Tuning a nanobody against a bacterial antibiotic biosynthesis monooxygenase

The target, antibiotic biosynthesis monooxygenase: MFARVLCGKVKPGMWDDYERYYNEKVVPPTQKMKGFQERRLLRSLDNPDEGISISVWKTREDLENYVRSIERQGIVLEGEKLFAGEYSVRDFEIKISTVHIGLF

The starting nanobody (both chains are numbered sequentially): EVQLVESGGGLVQAGGSLRLSCAASGFTISGLFMTWYRQAPGKEREWVAAIFSNGLTKYADSVKGRFTISRDNSKNTVYLQMNSLKPEDTAVYYCNVRDPASSRSSQGYWGQGTQVTVSS

Modelled complex:
Amino acid sequence: MFARVLCGKVKPGMWDDYERYYNEKVVPPTQKMKGFQERRLLRSLDNPDEGISISVWKTREDLENYVRSIERQGIVLEGEKLFAGEYSVRDFEIKISTVHIGLF
Amino acid sequence: EVQLVESGGGLVQAGGSLRLSCAASGFTISGLFMTWYRQAPGKEREWVAAIFSNGLTKYADSVKGRFTISRDNSKNTVYLQMNSLKPEDTAVYYCNVRDPASSRSSQGYWGQGTQVTVSS
């Protein structure tokens, strides 16, 4: 499995807007794509304007198809105004993945 | 070498029209995600029109119905037709292409821009 990791800084005071954009414009189009596995949005506890977006894809080809997709193009276009400056995007192979077995 | 060269800017009266061109060299624009941005003095650069890899177009609310993005693959050129221009459209206009496979930056390649000035 393969992960795409975006790391960036949200404009001060815009985290609620970013979460709303993420839930409304990022989650729905990607949930239907071939090979999509999961997505997480993380907010830094140390630097509260910083965030990480993780998307997980079954195969490398599935990730590459997402990267070139009109779905991603729309996501990039609508979301860029929410960031303070440039953000980074890096792709990873997931070597170990596990789940919690228990109550919660 | 990847280059984008914007042209067609100038001074125009409110209500007038201009057509901007973005000539690409060093790559083929067919099927690429390309966007027109503008930047007024003291403001952040903002997108105004985009053409997606499948040919679909999208516009910022402030220009919707007035601006039209198009591409001519035979001339390797993207256009922005700007109608019903307003003084608030005064800005430097930039063409942008993104390489979504780039892992180092999401910003892609930019032209040098062309000035559009709309007088009242």
């Amino acid at each position: 499995m393969f992960a795409r990791v975006l790391c960036g800084k949200v404009k001060p005071g815009m985290w609620d807007d970013y979460e709303r954009y993420y839930n409304e414009k990022v989650v729905p189009p990607t949930q239907k794509m071939k090979g999509f596995q999961e997505r997480r949005l993380l907010r830094s506890l140390d630097n509260p304007d910083e965030g990480i977006s993780i998307s997980v894809w079954k195969t490398r080809e599935d990730l590459e198809n997402y990267v070139r997709s009109i779905e991603r193009q729309g996501i990039v276009l609508e979301g860029e105004k929410l960031f303070a400056g440039e953000y980074s995007v890096r792709d990873f192979e997931i070597k170990i993945s596990t789940v919690h077995i228990g109550l919660f | 070498e990847v280059q984008l060269v914007e042209s067609g800017g100038g001074l125009v009266q409110a209500g007038g029209s201009l057509r901007l061109s973005c000539a690409a060299s060093g790559f083929t624009i067919s099927g690429l995600f390309m966007t027109w941005y503008r930047q007024a003095p003291g403001k952040e650069r903002e997108w105004v029109a985009a053409i997606f890899s499948n040919g679909l177009t999208k516009y910022a609310d402030s220009v919707k119905g007035r601006f039209t993005i198009s591409r001519d693959n035979s001339k390797n050129t993207v256009y922005l037709q700007m109608n019903s221009l307003k003084p608030e459209d005064t800005a430097v206009y930039y063409c942008n292409v993104r390489d979504p496979a780039s892992s180092r930056s999401s910003q892609g390649y930019w032209g040098q821009g062309t000035q559009v000035t709309v007088s009242s």

All structures and effects on binding described here are computer predictions, not laboratory measurements.

Variant 1. What do N54L and Q107R do? The binder's N54, in CDR2, rests against target I70, and its Q107, in CDR3, lies against target E86. Prediction: the variant is expected to be a weaker binder than the starting design, which stays. R107 keeps the E86 contact and hydrogen-bonds to the backbone of target G85, but L54 lets go of I70. Binder W47 and K58 also lose interactions with target L77, so a looser hold on that helix may outweigh the new bonding.

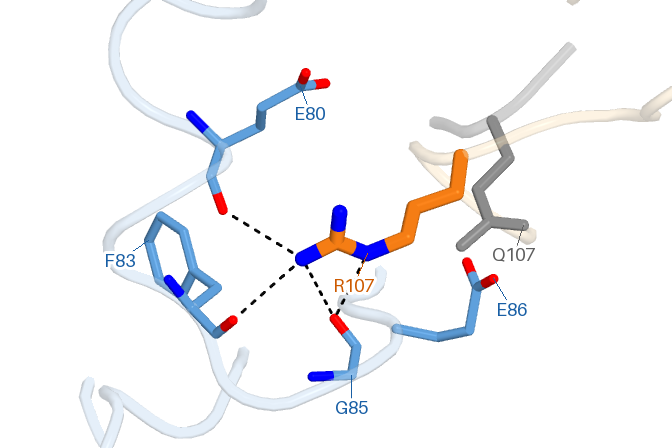
Q107R near target E80, F83, G85 and E86, with the old side chain in gray, the new one in orange and target residues in blue. Dashes in these pictures mark polar contacts in a single prediction; the description keeps to bonds found in a majority of the models.

Variant 2. How about S102G and S105A, which trim two CDR3 serines that have no lasting contact with the target? Prediction: affinity is essentially unchanged, and the starting design is kept. G102 only grazes target V67, and A105 stays clear of the target. Neither hydroxyl seems to have been contributing much.

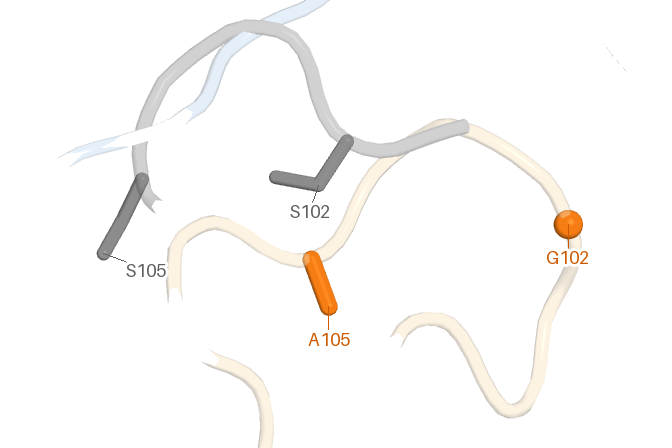
S102G and S105A, with the old binder laid onto the new pose and no target residue close enough to draw.

Variant 3. What happens with S53I and R98H? In CDR2, S53 hydrogen-bonds to target Q73 through both backbone and side chain. In CDR3, R98 leans on target V76 and forms a salt bridge with E80. Prediction: a loss against the starting design. I53 keeps the backbone bond but has no hydroxyl for the other. H98, shorter than arginine and usually uncharged, loses the salt bridge and just brushes V76. Either missing polar interaction could account for the drop.

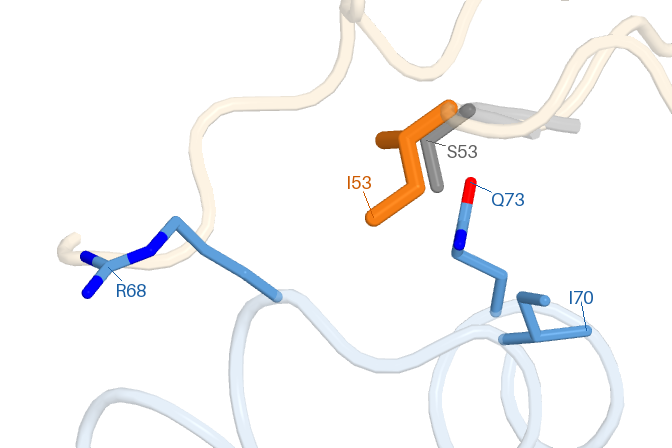
S53I beside target R68, I70 and Q73.

Variant 4. Where do A50S and R104I lead? The binder's A50, in CDR2, sits against target L77, while R104 in CDR3 only skims target V89. Prediction: the variant comes out behind the starting design. I104 makes a faint contact with target D91. S50 hardly reaches L77, and binder F33 and W47 lose interactions with that leucine too. A polar hydroxyl may be a poor fit in this hydrophobic cluster.

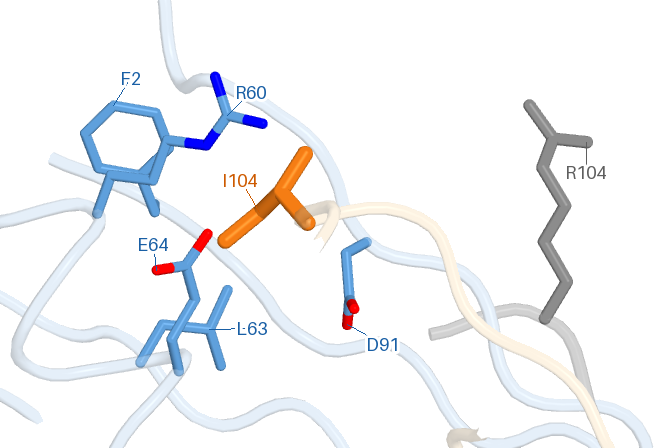
R104I with target F2, R60, L63, E64 and D91, the old binder laid onto the new pose.

Variant 5. What if two CDR3 serines become tyrosines, through S103Y and S106Y? S103 has no regular partner, and S106 touches target Y87. Prediction: about level with the starting design, which remains in place. Y103 brushes target R4, V89 and D91. Y106 settles against target E86, while binder S105 takes over the Y87 contact. The rings appear to rearrange the interface without adding much to it.

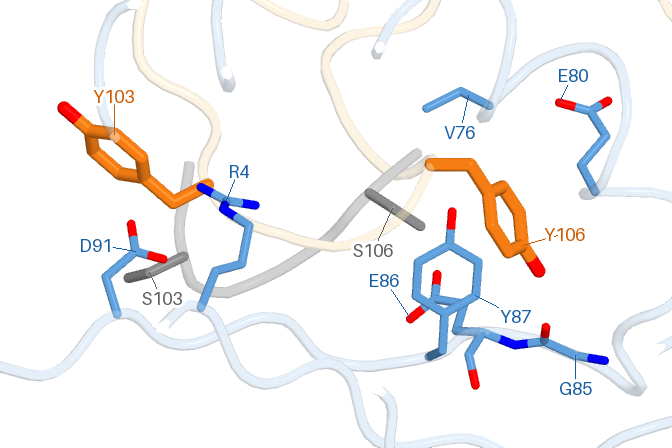
S106Y and S103Y among target R4, V76, E80, G85, E86, Y87 and D91.

Variant 6. How does the interface respond to A50M and S106E? These replace the binder's small contacts with target L77 and Y87, respectively. Prediction: affinity decreases sharply relative to the starting design. The complex is too uncertain for contacts to be read from it. Methionine might crowd L77, and glutamate might be repelled by target E86, but both explanations are guesses.

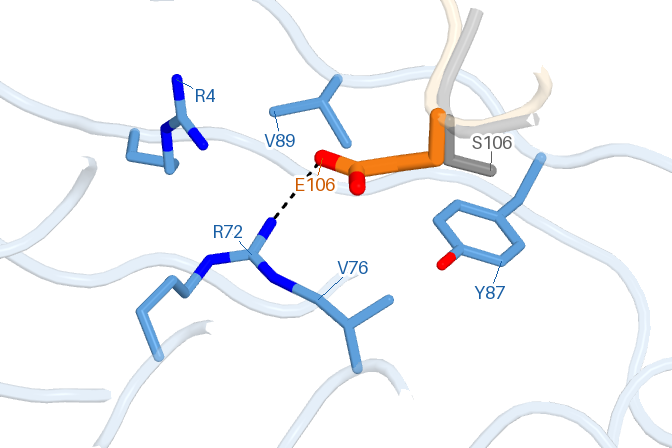
S106E with target R4, R72, V76, Y87 and V89.

Variant 7. What comes of F33Y with S105H? The CDR1 ring of F33 lies across target Q73, V76 and L77, whereas S105 has no stable partner. Prediction: inferior by the score to the starting design. Y33 holds on to Q73 alone, H105 finds nothing, and binder R98 slips off V76. The extra hydroxyl may draw the ring away from the helix's hydrophobic side chains.

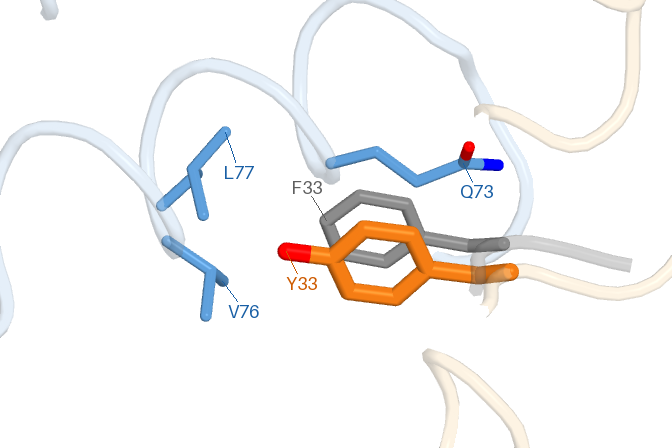
F33Y facing target Q73, V76 and L77.

Variant 8. What about moving a CDR3 proline, with P100V and S105P? Neither old residue touches the target consistently. Prediction: affinity increases, and this becomes the best design so far. The binder settles into a different position. V100 meets target R68, P105 meets target E80, and binder residues 100, 101 and 103 all hydrogen-bond to target R72. Proline restricts the backbone, so relocating it probably reshapes the loop toward the target, though the two substitutions cannot be credited separately.

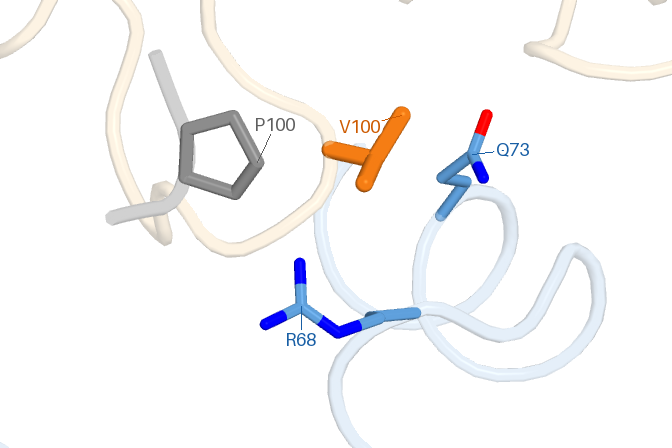
P100V near target R68 and Q73, the old binder laid onto the new pose.

Variant 9. What follows from F33D and A101T? The binder's F33 now contacts target Q73 and L77, and the backbone of A101 bonds to target R72. Prediction: a large loss against variant 8. D33 hydrogen-bonds to Q73 but abandons L77, as does binder A50. T101 loses the R72 bond and only grazes target V67 and R68. CDR3 gains contacts elsewhere, but these likely cannot make up for replacing a ring with a charge beside a leucine.

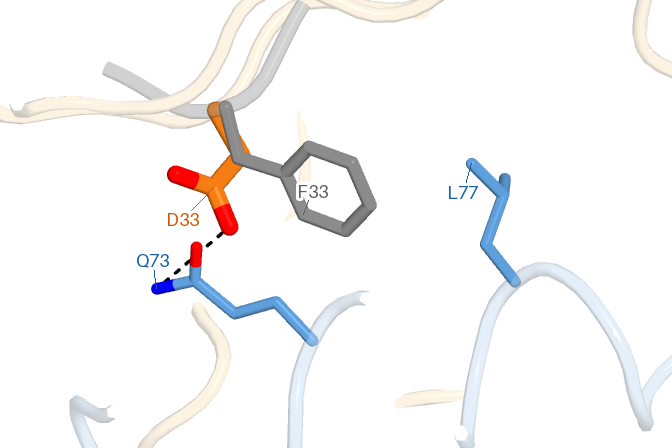
F33D next to target Q73 and L77.

Variant 10. How do F52Y and V100N fare? F52, in CDR2, covers target I70, Q73, G74 and L77. V100 touches target R68 and bonds to R72 through its backbone. Prediction: this should be a weaker binder than variant 8, which stays. The binder moves, Y52 loses G74, and N100 disengages. Binder A101 and S103 give up their bonds to R72 as well. Both substitutions add polarity where nonpolar side chains met the helix, which may unsettle the fit.

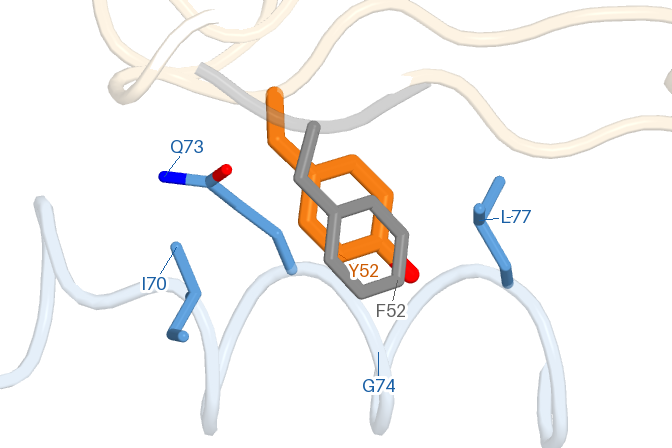
F52Y against target I70, Q73, G74 and L77.

Variant 11. What is the effect of L32R and S106Q? L32, in CDR1, makes no persistent contact, and S106 now only brushes target E86. Prediction: the variant comes out ahead of variant 8 and is carried forward. Q106 lies against target E86 and Y87 and hydrogen-bonds to the backbone of G85 and Y87. Binder S103 pairs backbone to backbone with target V89, while V100 and A101 trade their R72 bonds for contacts with target V76 and V67. R32 stays out of the interface, so glutamine's long reach and amide are the likelier explanation, although it is not tested alone.

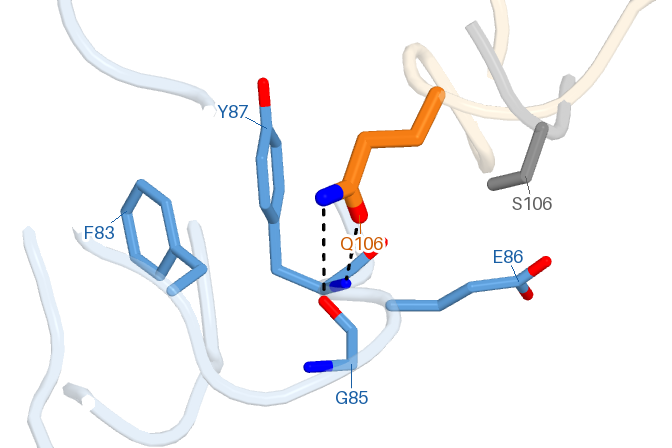
S106Q with target F83, G85, E86 and Y87, the old binder laid onto the new pose.

Variant 12. What do S103T and Q106A change? S103 makes the backbone bond to target V89, and Q106 grips the target loop from G85 to Y87. Prediction: affinity decreases relative to variant 11. The binder repositions, T103 loses V89, and A106 lands on target S88 and V89. Alanine has no amide to bond with the loop, and a new salt bridge from binder D99 to target R72 apparently does not compensate.

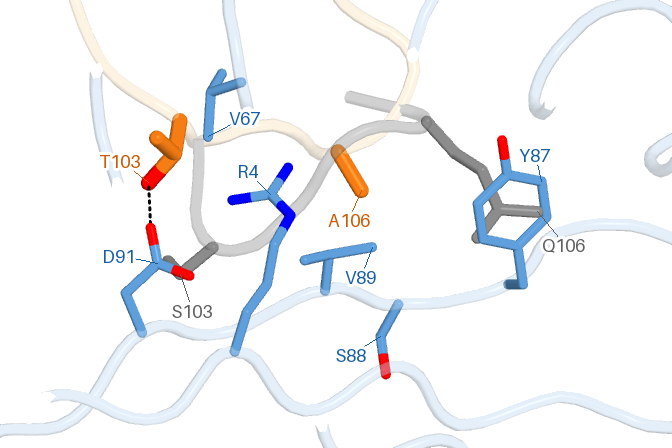
Q106A and S103T with target R4, V67, Y87, S88, V89 and D91, the old binder laid onto the new pose.

Variant 13. And if S103T is paired with F33W? The binder's S103 bonds to target V89, and F33 rests on target Q73 and L77. Prediction: inferior by the score to variant 11. This time T103 keeps the backbone bond, and W33 adds target V76. However, binder A50, V100 and A101 lose their contacts with target L77, V76 and V67. The larger ring may win its contact by displacing its neighbors.

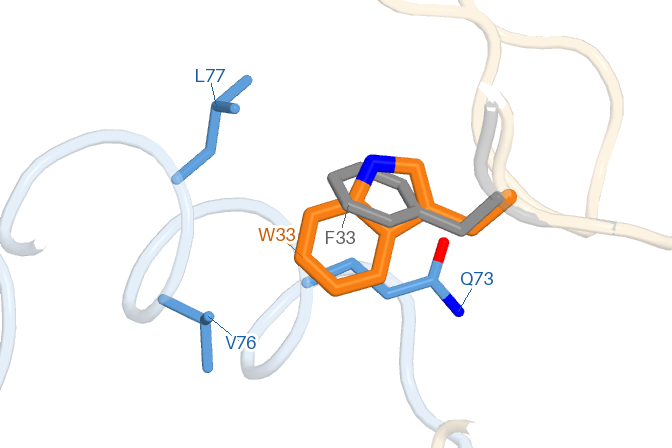
F33W over target Q73, V76 and L77.

Variant 14. How does F33W do alongside A101G? Besides enlarging the ring against target Q73 and L77, this removes the methyl group of A101, which touches target V67. Prediction: a weaker binder is expected, so variant 11 stays. W33 again reaches V76 while binder A50 and V100 lose their hydrophobic contacts. G101 leaves V67, and binder S103 loses its bond to target V89, perhaps because glycine makes the loop more flexible.

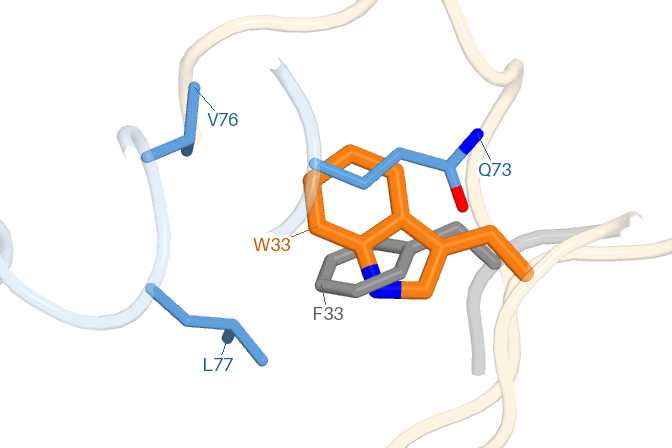
F33W with target Q73, V76 and L77.

Variant 15. What does F33W give with Q106A? The old residues touch separate patches: F33 meets target Q73 and L77, and Q106 binds target G85, E86 and Y87. Prediction: the variant falls far behind variant 11. W33 adds V76 at the familiar cost to binder A50 and V100, and binder F52 loses target G74. A106 detaches altogether. Disturbing the hold on both helix and loop may explain the size of the drop.

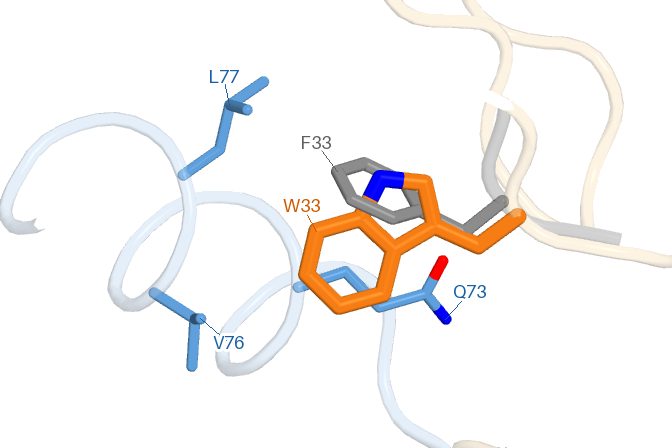
F33W beside target Q73, V76 and L77.

Variant 16. What about A101G with S103T? In the best design so far, these CDR3 positions touch target V67 and V89, respectively. Prediction: a loss against variant 11. The binder sits differently, both new residues disengage, and binder V100 comes away from target Q73 and V76. The salt bridge from binder D99 to target R72 returns, again without a net benefit. Glycine's freedom and threonine's branching may favor another loop shape.

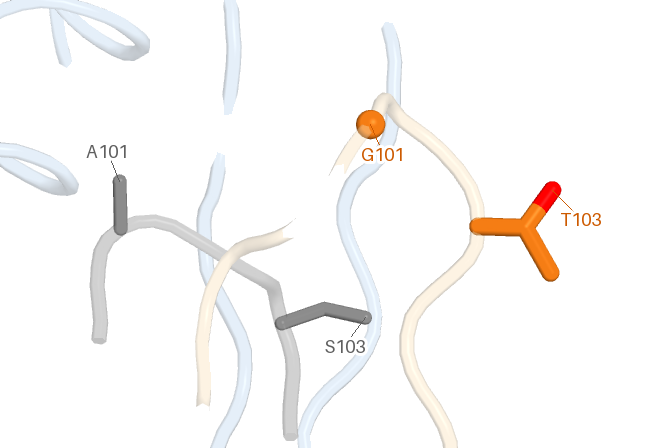
S103T and A101G, with the old binder laid onto the new pose and no target residue near enough to show.

Variant 17. What happens with S53N and R98T? The binder's S53 makes two hydrogen bonds to target Q73, and R98 forms the salt bridge with target E80. Prediction: affinity decreases steeply from variant 11. N53 loses both bonds and merely skims target R68 and I70. T98, short and neutral, touches nothing consistently, and other CDR3 contacts fall away. As in variant 3, the two positions change together, so either or both could be responsible.

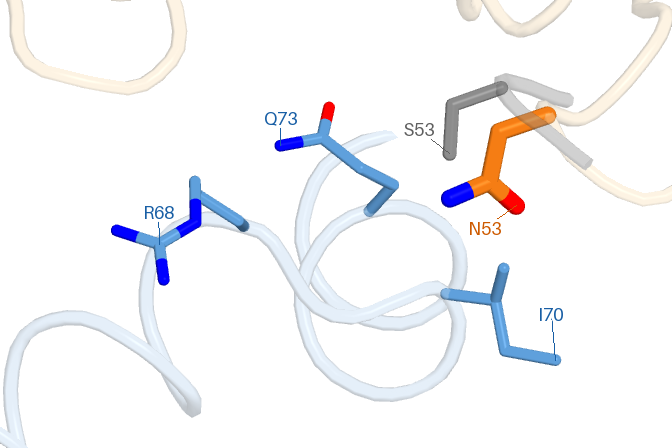
S53N near target R68, I70 and Q73.

The best design overall is variant 11, which carries L32R, P100V, S105P and S106Q. It is predicted to bind more strongly than the starting nanobody, and its modelled interface is moderately confident.

Final sequence: EVQLVESGGGLVQAGGSLRLSCAASGFTISGRFMTWYRQAPGKEREWVAAIFSNGLTKYADSVKGRFTISRDNSKNTVYLQMNSLKPEDTAVYYCNVRDVASSRPQQGYWGQGTQVTVSS

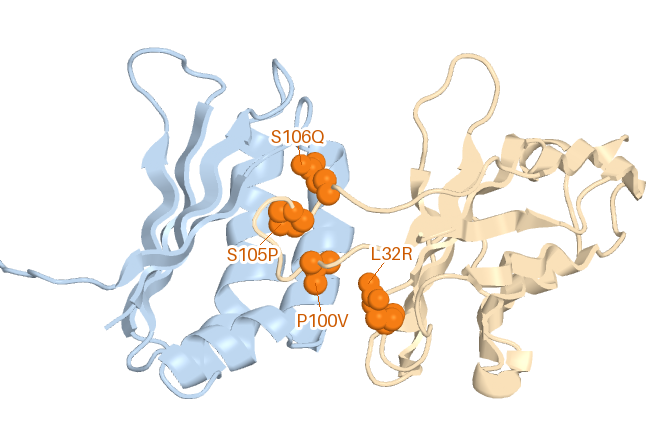
The whole final complex, with the target in pale blue, the binder in pale orange and side chains that differ from the start as orange spheres.

What does this target want? The predictions favor a close hydrophobic fit around its helical residue L77, supplied by binder F33, W47, A50 and F52. Polar anchors surround that patch: binder S53 bonds to target Q73, Y37 and R98 engage target E80, and E44 and K58 form salt bridges with target K11 and E78.

In CDR3, the predictions favor small nonpolar residues at 100 and 101 against target V76 and V67, and serine at 103, whose backbone pairs with target V89. Proline at 105 lies against target Y87 and V89, and glutamine at 106 reaches the backbone of the target's G85 to Y87 loop.

They disfavor added bulk or polarity at binder positions 33 and 50, added polarity at 52 and 100, replacing S53 or R98, and shortening A101 or Q106. Because every substitution comes with a partner, these are patterns rather than isolated effects. Across them, a new contact tends to bring no predicted gain when it costs the binder its existing hold on the helix.